# Fitting a nanobody to Drosophila whacked

A surface that mixes leucines with charged and polar side chains poses a chemical problem: a binder must cover the greasy parts without stripping water from polar groups it cannot partner. Here that surface is a largely helical site on the TBC1 domain family member whacked (wkd) of Drosophila melanogaster.

Target sequence: MATAPRSLDTISLCSTVSSCPDRNGFYGGFQRTDKPKEPLSKAQIIAREKKWLYMIDNWSIYMSKNYKKIRDRCRKGIPKSVRPKAWFYLSGAYLLKKKNPNVYNELLEKPGNPTTIEEIKKDKHRQFPFHEMFLDEQKVGQIELFNVLKAYSIYNPKVGFCQAQAPIAAFLLMHLPAEDAFWVFVSVCDVYLQDYFIPGLEVIQNDAGILEGLLKKTCPPVYRHLQKHKVEPLLYMTDWFLCAMTRTLPWETLLRVWDCFLAEGIRVIFKVALVIIGASLSRHKVRKTCTGLCETLAVLRSPEEHIVEEEFIINNMMRLNLRVEDFQIEHTRQKARRAKQKAQQEAESSGSGNGHRRNMPTL

Starting nanobody: QVQLQESGGGLVQPGGSLRLSCAASGFTFSEYWMSWVRQAPGEGREWVSYISGSGGSTYYADSVKGRFTIARDNVKNTLYLLMDSLKSDDTAVYYCAKDTYSEYFLGDFDYWGQGTQVTVSS

Predicted structure:
Amino acid sequence: MATAPRSLDTISLCSTVSSCPDRNGFYGGFQRTDKPKEPLSKAQIIAREKKWLYMIDNWSIYMSKNYKKIRDRCRKGIPKSVRPKAWFYLSGAYLLKKKNPNVYNELLEKPGNPTTIEEIKKDKHRQFPFHEMFLDEQKVGQIELFNVLKAYSIYNPKVGFCQAQAPIAAFLLMHLPAEDAFWVFVSVCDVYLQDYFIPGLEVIQNDAGILEGLLKKTCPPVYRHLQKHKVEPLLYMTDWFLCAMTRTLPWETLLRVWDCFLAEGIRVIFKVALVIIGASLSRHKVRKTCTGLCETLAVLRSPEEHIVEEEFIINNMMRLNLRVEDFQIEHTRQKARRAKQKAQQEAESSGSGNGHRRNMPTL
Amino acid sequence: QVQLQESGGGLVQPGGSLRLSCAASGFTFSEYWMSWVRQAPGEGREWVSYISGSGGSTYYADSVKGRFTIARDNVKNTLYLLMDSLKSDDTAVYYCAKDTYSEYFLGDFDYWGQGTQVTVSS
């Protein structure tokens, strides 16, 4: 049933999967981890590690009196050896765990909502399918992924489980022990992406409008092209934002973006999105080949390799020169737009006889 | 458990019309985005149309926009594609597909029907 006759598979799908995982745990070349940058010297790495460990040992002082230094060091990239601990502190998960010392284990002992449990089981094996942690249902990684998602669904029953959460949880488990990953996951879902996963998707619809307004400011020709072809932001940005780029970016770029994201919040996801959109469609020659909705979406969903490279994303993200005020302006505009839409809907529905206002097919 | 069964294909002349149906079972139909995808002889799969779980949002490939209408009946668990002004280029096997995600975007499709043949020839 799941397979179509006369499959779309071609010779290019026969793939060259490697039998050994790479240095990041991936089999084959499907993640672009085979293009290493010139590495820092051992002395440079040790110096950065020492600075990070010192900051972590003095975390409350740095957060209260010198946050700019934390931010700047995140923008340079967190050394691999320190990154898990740094993420644990950046997210505030260390405080969550300290305040809730037995909660994760208690949640694991609860049965959970049966419908939600089945949804989690169906989705968990799709996460990072060529990574050694997640290849086998019996591997610890698959068990831990299920446990984290189940625990969260019980912890926050208002949300339960959203499929977009699975790649986030899997990504965190690649770096952290299960309980620590759980508390970072709680912080990401409940603070960084607050209310994104509540059914109805109201918050991400508002953020789609903010993104569109910021695009109008930062790259007007691209904005006009998307408007011309009625390419609404939700068609391309929903996965980017709900999954916090975990399904979108190559591994090394994803790590760097998360170093910034955990320090600076959702504005990082907005900036990365603007770089992808702008760079993909900024050249007139490219827009000329994008004669409609599908062609334009294809470019946005499969950005050129150089656009999603680590240094390109990080450097252009910082060059956008978007300030908190720019986001506040767009937030205010979207709040006013939503209020106007609600008032119009109330006026249209005031008759109380609503039998023909349902979303029925126009067949 | 998930089953998708297309019907309504056939042979039509250029300019003609067809209505495709897809009966769905084994999942909560109204919670998922659904799509029509087609495959012409010797071609790859082409996305045709996409509809939200509620039916409130619809999207079309440029090649069919204005001619095709996607719709769903969440009481009967049935997806529809009304095809008007058919062209020879519309000849393909048409598949009903369920999105992996219940969110508002184009995702991977995890279940497909067996397909129904549409042939447009003079």

However plausible they look, the structures and binding effects below are all computed rather than measured. Numbering is sequential along each chain, and residues belong to the binder unless marked as the target's. Each round alters the parent, the best design so far.

## Round 1: Y50→S/Y104→W

Q: Y50 lies in CDR2 and Y104 in CDR3, with unknown partners because the starting design cannot be docked reliably. Is the Y50→S/Y104→W variant predicted to be a stronger binder than the parent?

A: No, equivalent: it fares just as poorly and its placement remains uncertain. It nevertheless becomes the parent.

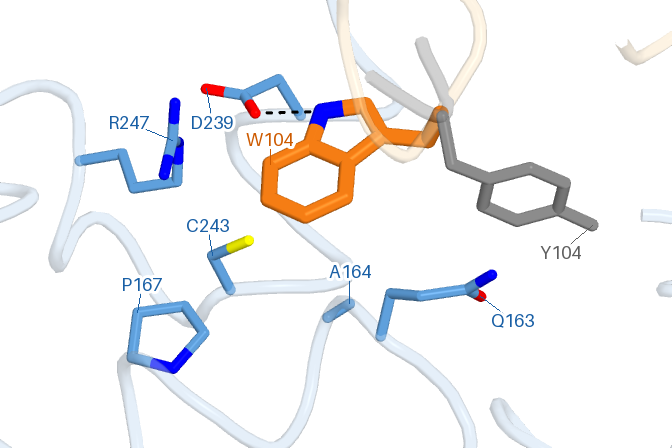
Y104→W near target Q163, D239 and R247, with the old binder laid onto the new pose, the old side chain gray, the new one orange and target residues blue. In every panel, a dashed line is a polar contact in that particular model; only those that persist from model to model count as bonds in the text.

## Round 2: G53→W/W104→Y

Q: Neither G53 in CDR2 nor W104 has dependable contacts. Could G53→W/W104→Y give the binder a tighter predicted hold?

A: No, the modelled hold stays similarly poor, with no trustworthy structure to interpret. The parent stays.

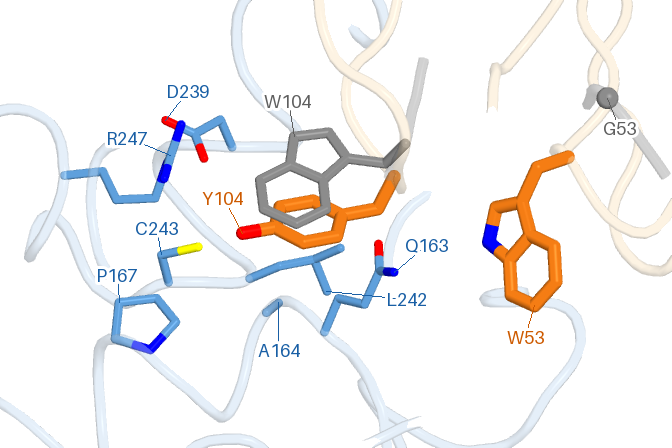
G53→W/W104→Y, with target Q163, D239 and R247.

## Round 3: W104→Y/L106→Y

Q: The partners of CDR3 residues W104 and L106 are unresolved. Can you tell whether W104→Y/L106→Y damages the interface?

A: No damage is predicted; binding likely stays about level. The variant also fails to settle on the target and is set aside.

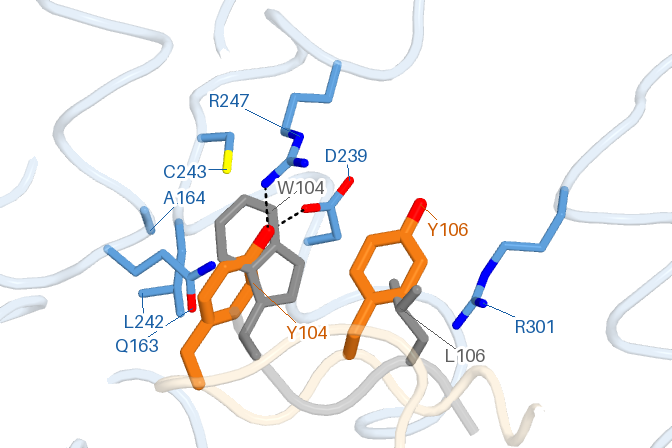
W104→Y/L106→Y, with target D239, R247 and R301.

## Round 4: G107→A

Q: G107 in CDR3 has no side chain and no established partner. What is your verdict on G107→A: a help, a hindrance, or neither?

A: A help to predicted binding, and it is carried forward. A credible pose emerges, in which A107 rests against target L235 and its backbone hydrogen-bonds to target R301. The added methyl probably supplies hydrophobic contact and may also restrain the loop.

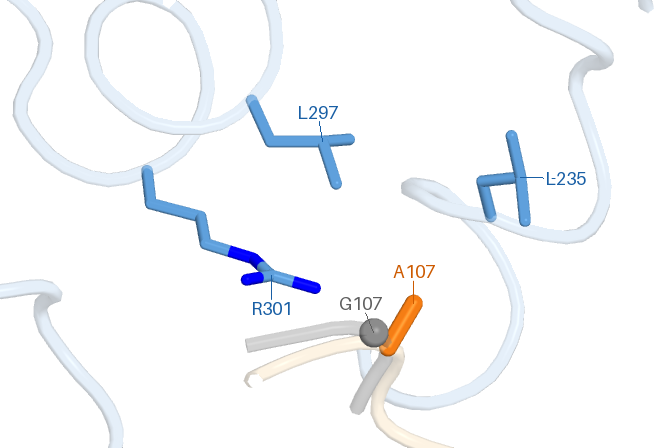
G107→A, with target L235, L297 and R301.

## Round 5: S50→A/W104→Y/A107→G

Q: S50 has no lasting contact, while A107 meets target L235 and R301. W104 lies against target Q163, A164, D239, L242, C243 and R247, hydrogen-bonding to the aspartate. Does S50→A/W104→Y/A107→G render the binder less effective?

A: No; it is predicted to be about equally effective, and the parent stays. A50 remains unengaged, Y104 hydrogen-bonds to target D239 and R247, and G107 keeps the backbone bond but loses target L235. Gains and losses may cancel.

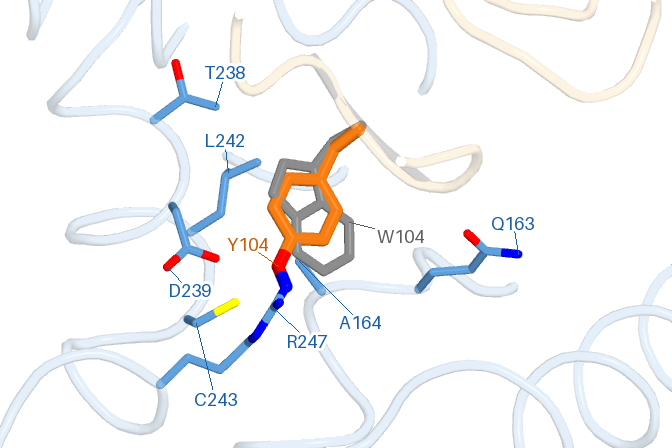
W104→Y, with target A164, D239 and R247.

## Round 6: W104→Y/L106→F/A107→G

Q: Between W104 in its pocket and A107 on target L235, L106 touches target D239 and bonds through its backbone to target R301. Which direction does predicted affinity move with W104→Y/L106→F/A107→G?

A: Downward, steeply. No reliable pose survives, and the variant is dropped. The rigid F106 ring may fit badly, although its effect is not isolated.

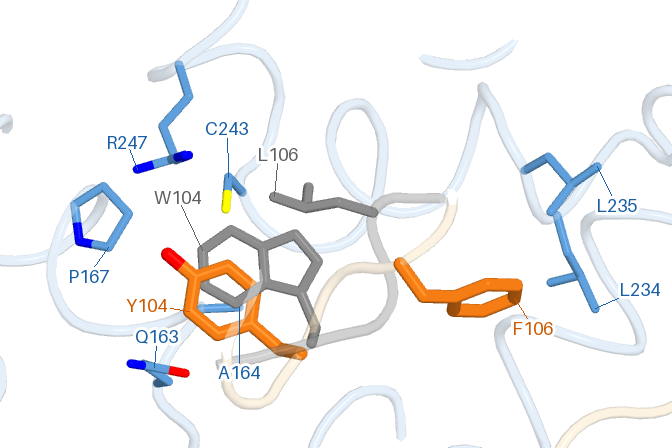
W104→Y/L106→F, with target Q163, L234, L235 and R247.

## Round 7: E31→D/W104→Y/A107→G

Q: E31 in CDR1 has no consistent partner, whereas W104 and A107 bond to target D239 and R301, respectively. Is the E31→D/W104→Y/A107→G variant a stronger binder than the parent?

A: No, roughly equivalent in the prediction, and it is not kept. D31 forms a salt bridge with target K122, but Y104 touches only target Q163 and A164, and G107 loses target L235. Thinner CDR3 contact may offset the new charge pair.

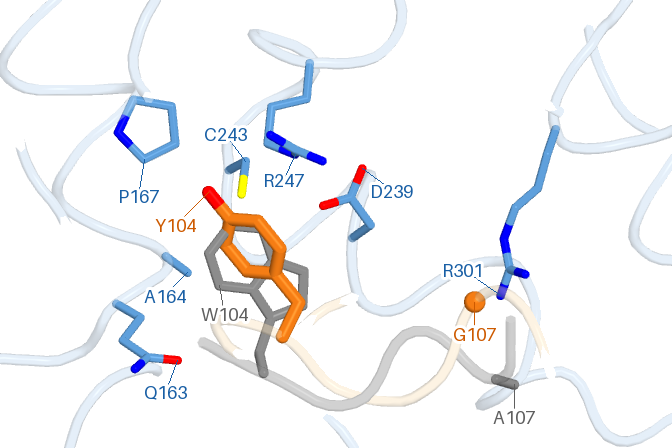
W104→Y/A107→G, with target Q163, A164 and R301.

## Round 8: Y101→E/W104→Y/A107→G

Q: Y101 in CDR3 leans on target R126 and hydrogen-bonds to it; W104 and A107 sit as before. Could Y101→E/W104→Y/A107→G tighten the hold?

A: No, the computed hold stays similar, and the parent remains. E101 makes a salt bridge with target R126, suggesting that this arginine accepts either a ring or an acid. Y104 bonds to target D239 and R247, while G107 retains only its backbone bond.

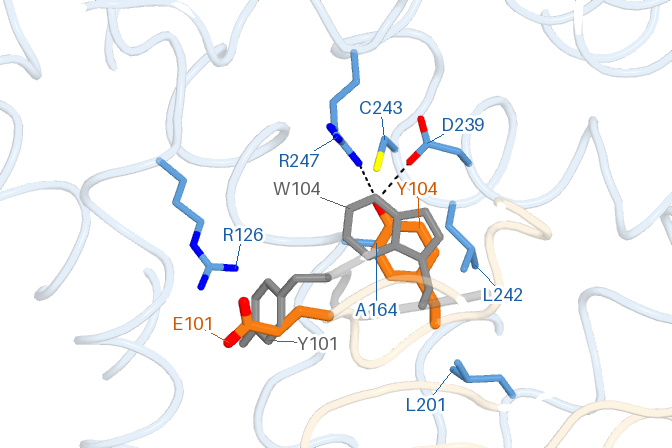
Y101→E/W104→Y, with target R126, D239 and R247.

## Round 9: S57→W/W104→Y/A107→G

Q: S57 in CDR2 grazes target G200, while W104 fills its pocket and A107 covers target L235. Would you say S57→W/W104→Y/A107→G damages the interface?

A: Yes, predicted binding suffers greatly. The variant cannot be placed with confidence and is discarded. Tryptophan may be too bulky at position 57, though the accompanying replacements could contribute.

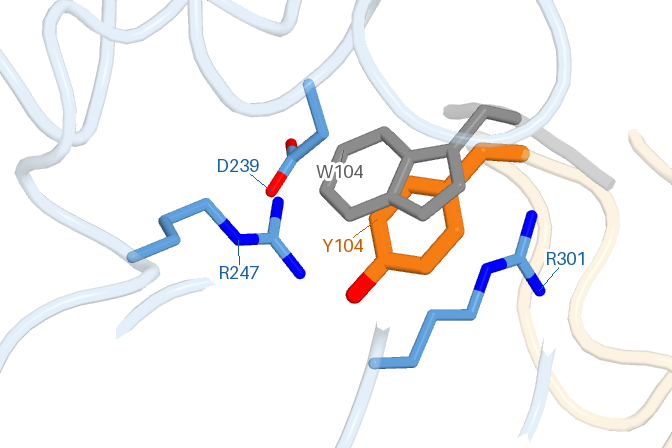
W104→Y, with the old binder laid onto the new pose beside target D239, R247 and R301.

## Round 10: W104→Y

Q: W104 makes broad contact with its pocket but hydrogen-bonds only to target D239. Your verdict on W104→Y alone: a help, a hindrance, or neither?

A: A large help to predicted binding, and this variant becomes the parent. Y104 nestles against target Q163, A164, D239 and L242, and hydrogen-bonds to both target D239 and R247. S102 also gains a hydrogen bond to target Q163.

Tyrosine's hydroxyl can donate and accept, whereas tryptophan's ring NH only donates, so tyrosine probably suits this acid and base better. Earlier Y104 variants showed no gain, even with the same bonds, but all carried G107. The benefit therefore seems to need A107 alongside it.

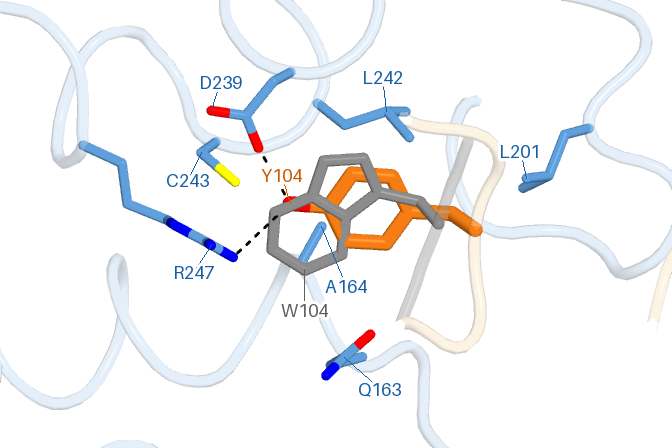
W104→Y, with target Q163, D239, L242 and R247.

## Round 11: G53→Y/A107→G

Q: G53 makes no persistent contact; A107 engages target L235 and R301. Does G53→Y/A107→G render the binder less effective?

A: Yes, far less effective by prediction, so the parent stays. The pose becomes unreliable, leaving no contacts to show whether added bulk or the missing methyl matters more.

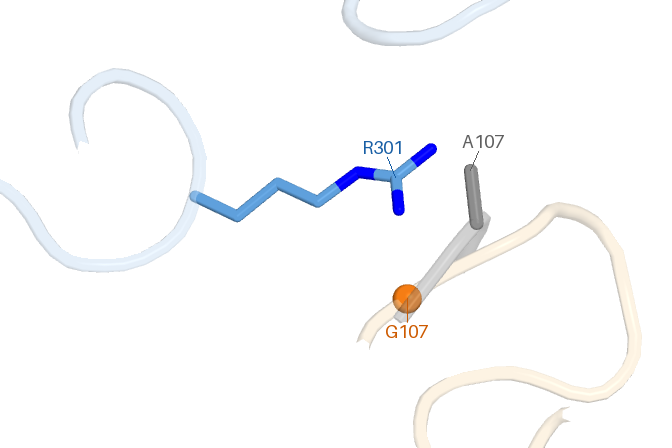
A107→G, with the old binder laid onto the new pose near target R301.

## Round 12: F105→R/A107→G

Q: F105 in CDR3 covers target L234 and L235, sharing the latter with A107. Which direction does predicted affinity move with F105→R/A107→G?

A: Nowhere much, and the parent is retained. In a shifted pose, R105 hydrogen-bonds to target S7 and touches target D239 and the like-charged R301, while G107 only brushes the surface. The framework loses contacts with target L293, but CDR2 gains others with target G200, L201 and I204, perhaps compensating.

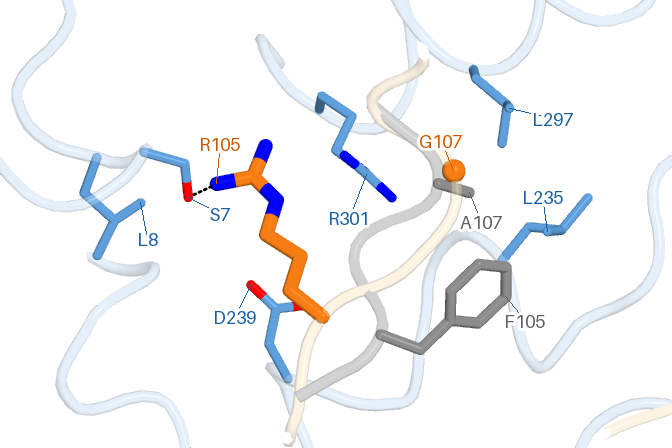
F105→R/A107→G, with the old binder laid onto the new pose near target S7, D239 and R301.

## Round 13: A107→G/D108→E

Q: A107 bonds to target R301, which its CDR3 neighbor D108 only just reaches. Is the A107→G/D108→E variant a stronger binder than the parent?

A: No, it is predicted to be much weaker and is dropped. A longer acid beside a flexible glycine might unsettle the loop, but there is no dependable pose to support that guess.

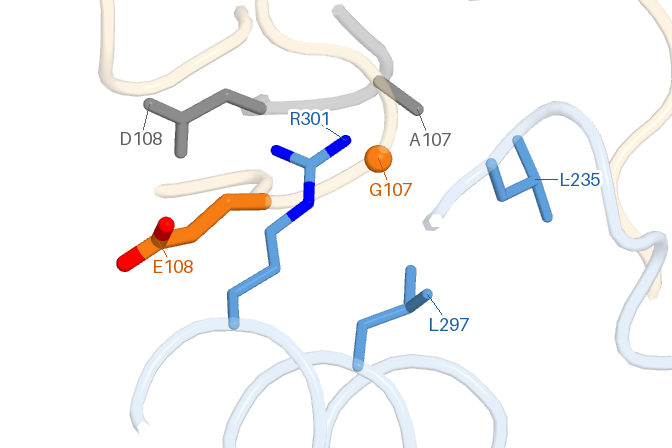
A107→G/D108→E, with target L235, L297 and R301.

## Round 14: Y101→W/A107→G

Q: Y101 rests on target R126, and A107 on target L235. Could Y101→W/A107→G give a tighter hold?

A: No, the expected hold stays similar, and the parent stands. W101 merely skims target R126 and R247, G107 keeps its backbone bond, and framework contact with target L293 thins. New salt bridges, from E31 to target R126 and from E43 to target K230, may make up the difference.

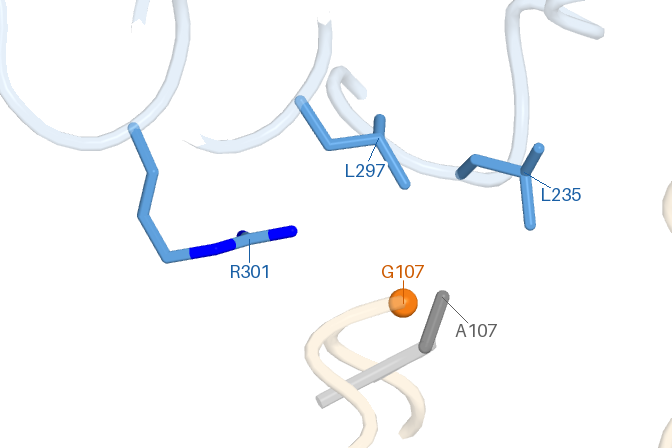
A107→G, with target L235, L297 and R301.

## The resulting design

The best design overall comes from round 10: QVQLQESGGGLVQPGGSLRLSCAASGFTFSEYWMSWVRQAPGEGREWVSSISGSGGSTYYADSVKGRFTIARDNVKNTLYLLMDSLKSDDTAVYYCAKDTYSEYFLADFDYWGQGTQVTVSS

Position 104 has returned to tyrosine, so the net change is Y50→S/G107→A, with Y50→S never tested alone. Predicted binding is far better than at the start, and the modelled interface is moderately confident.

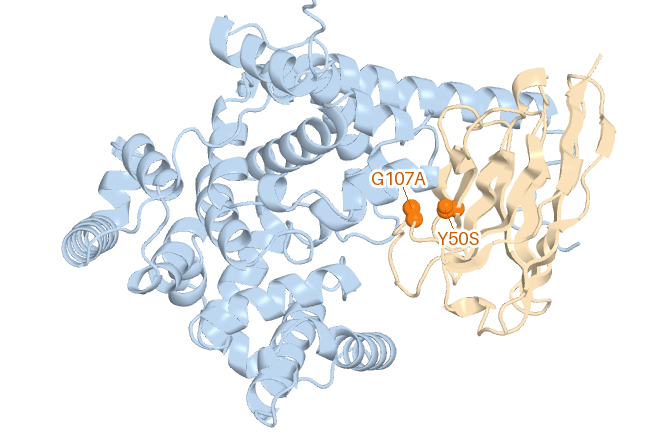
The whole complex, with the target pale blue, the binder pale orange and the side chains changed by Y50→S/G107→A as orange spheres.

## What this target wants

The predictions favor a CDR3 that pairs tyrosine at 104, bridging target D239 and R247, with a small hydrophobic alanine at 107 against target L235. Around them, F105 covers target L234 and L235, and the backbone at 106 and 107 bonds to target R301. Framework residues V37 and W47 add nonpolar contact with target L293, though neither is varied.

Positions 31, 101 and 105 appear to tolerate change, but variants with extra salt bridges bring no net gain. The predictions discourage glycine at 107 and, less certainly, aromatic rings at 53, 57 or 106 and glutamate at 108, which appear only alongside that glycine.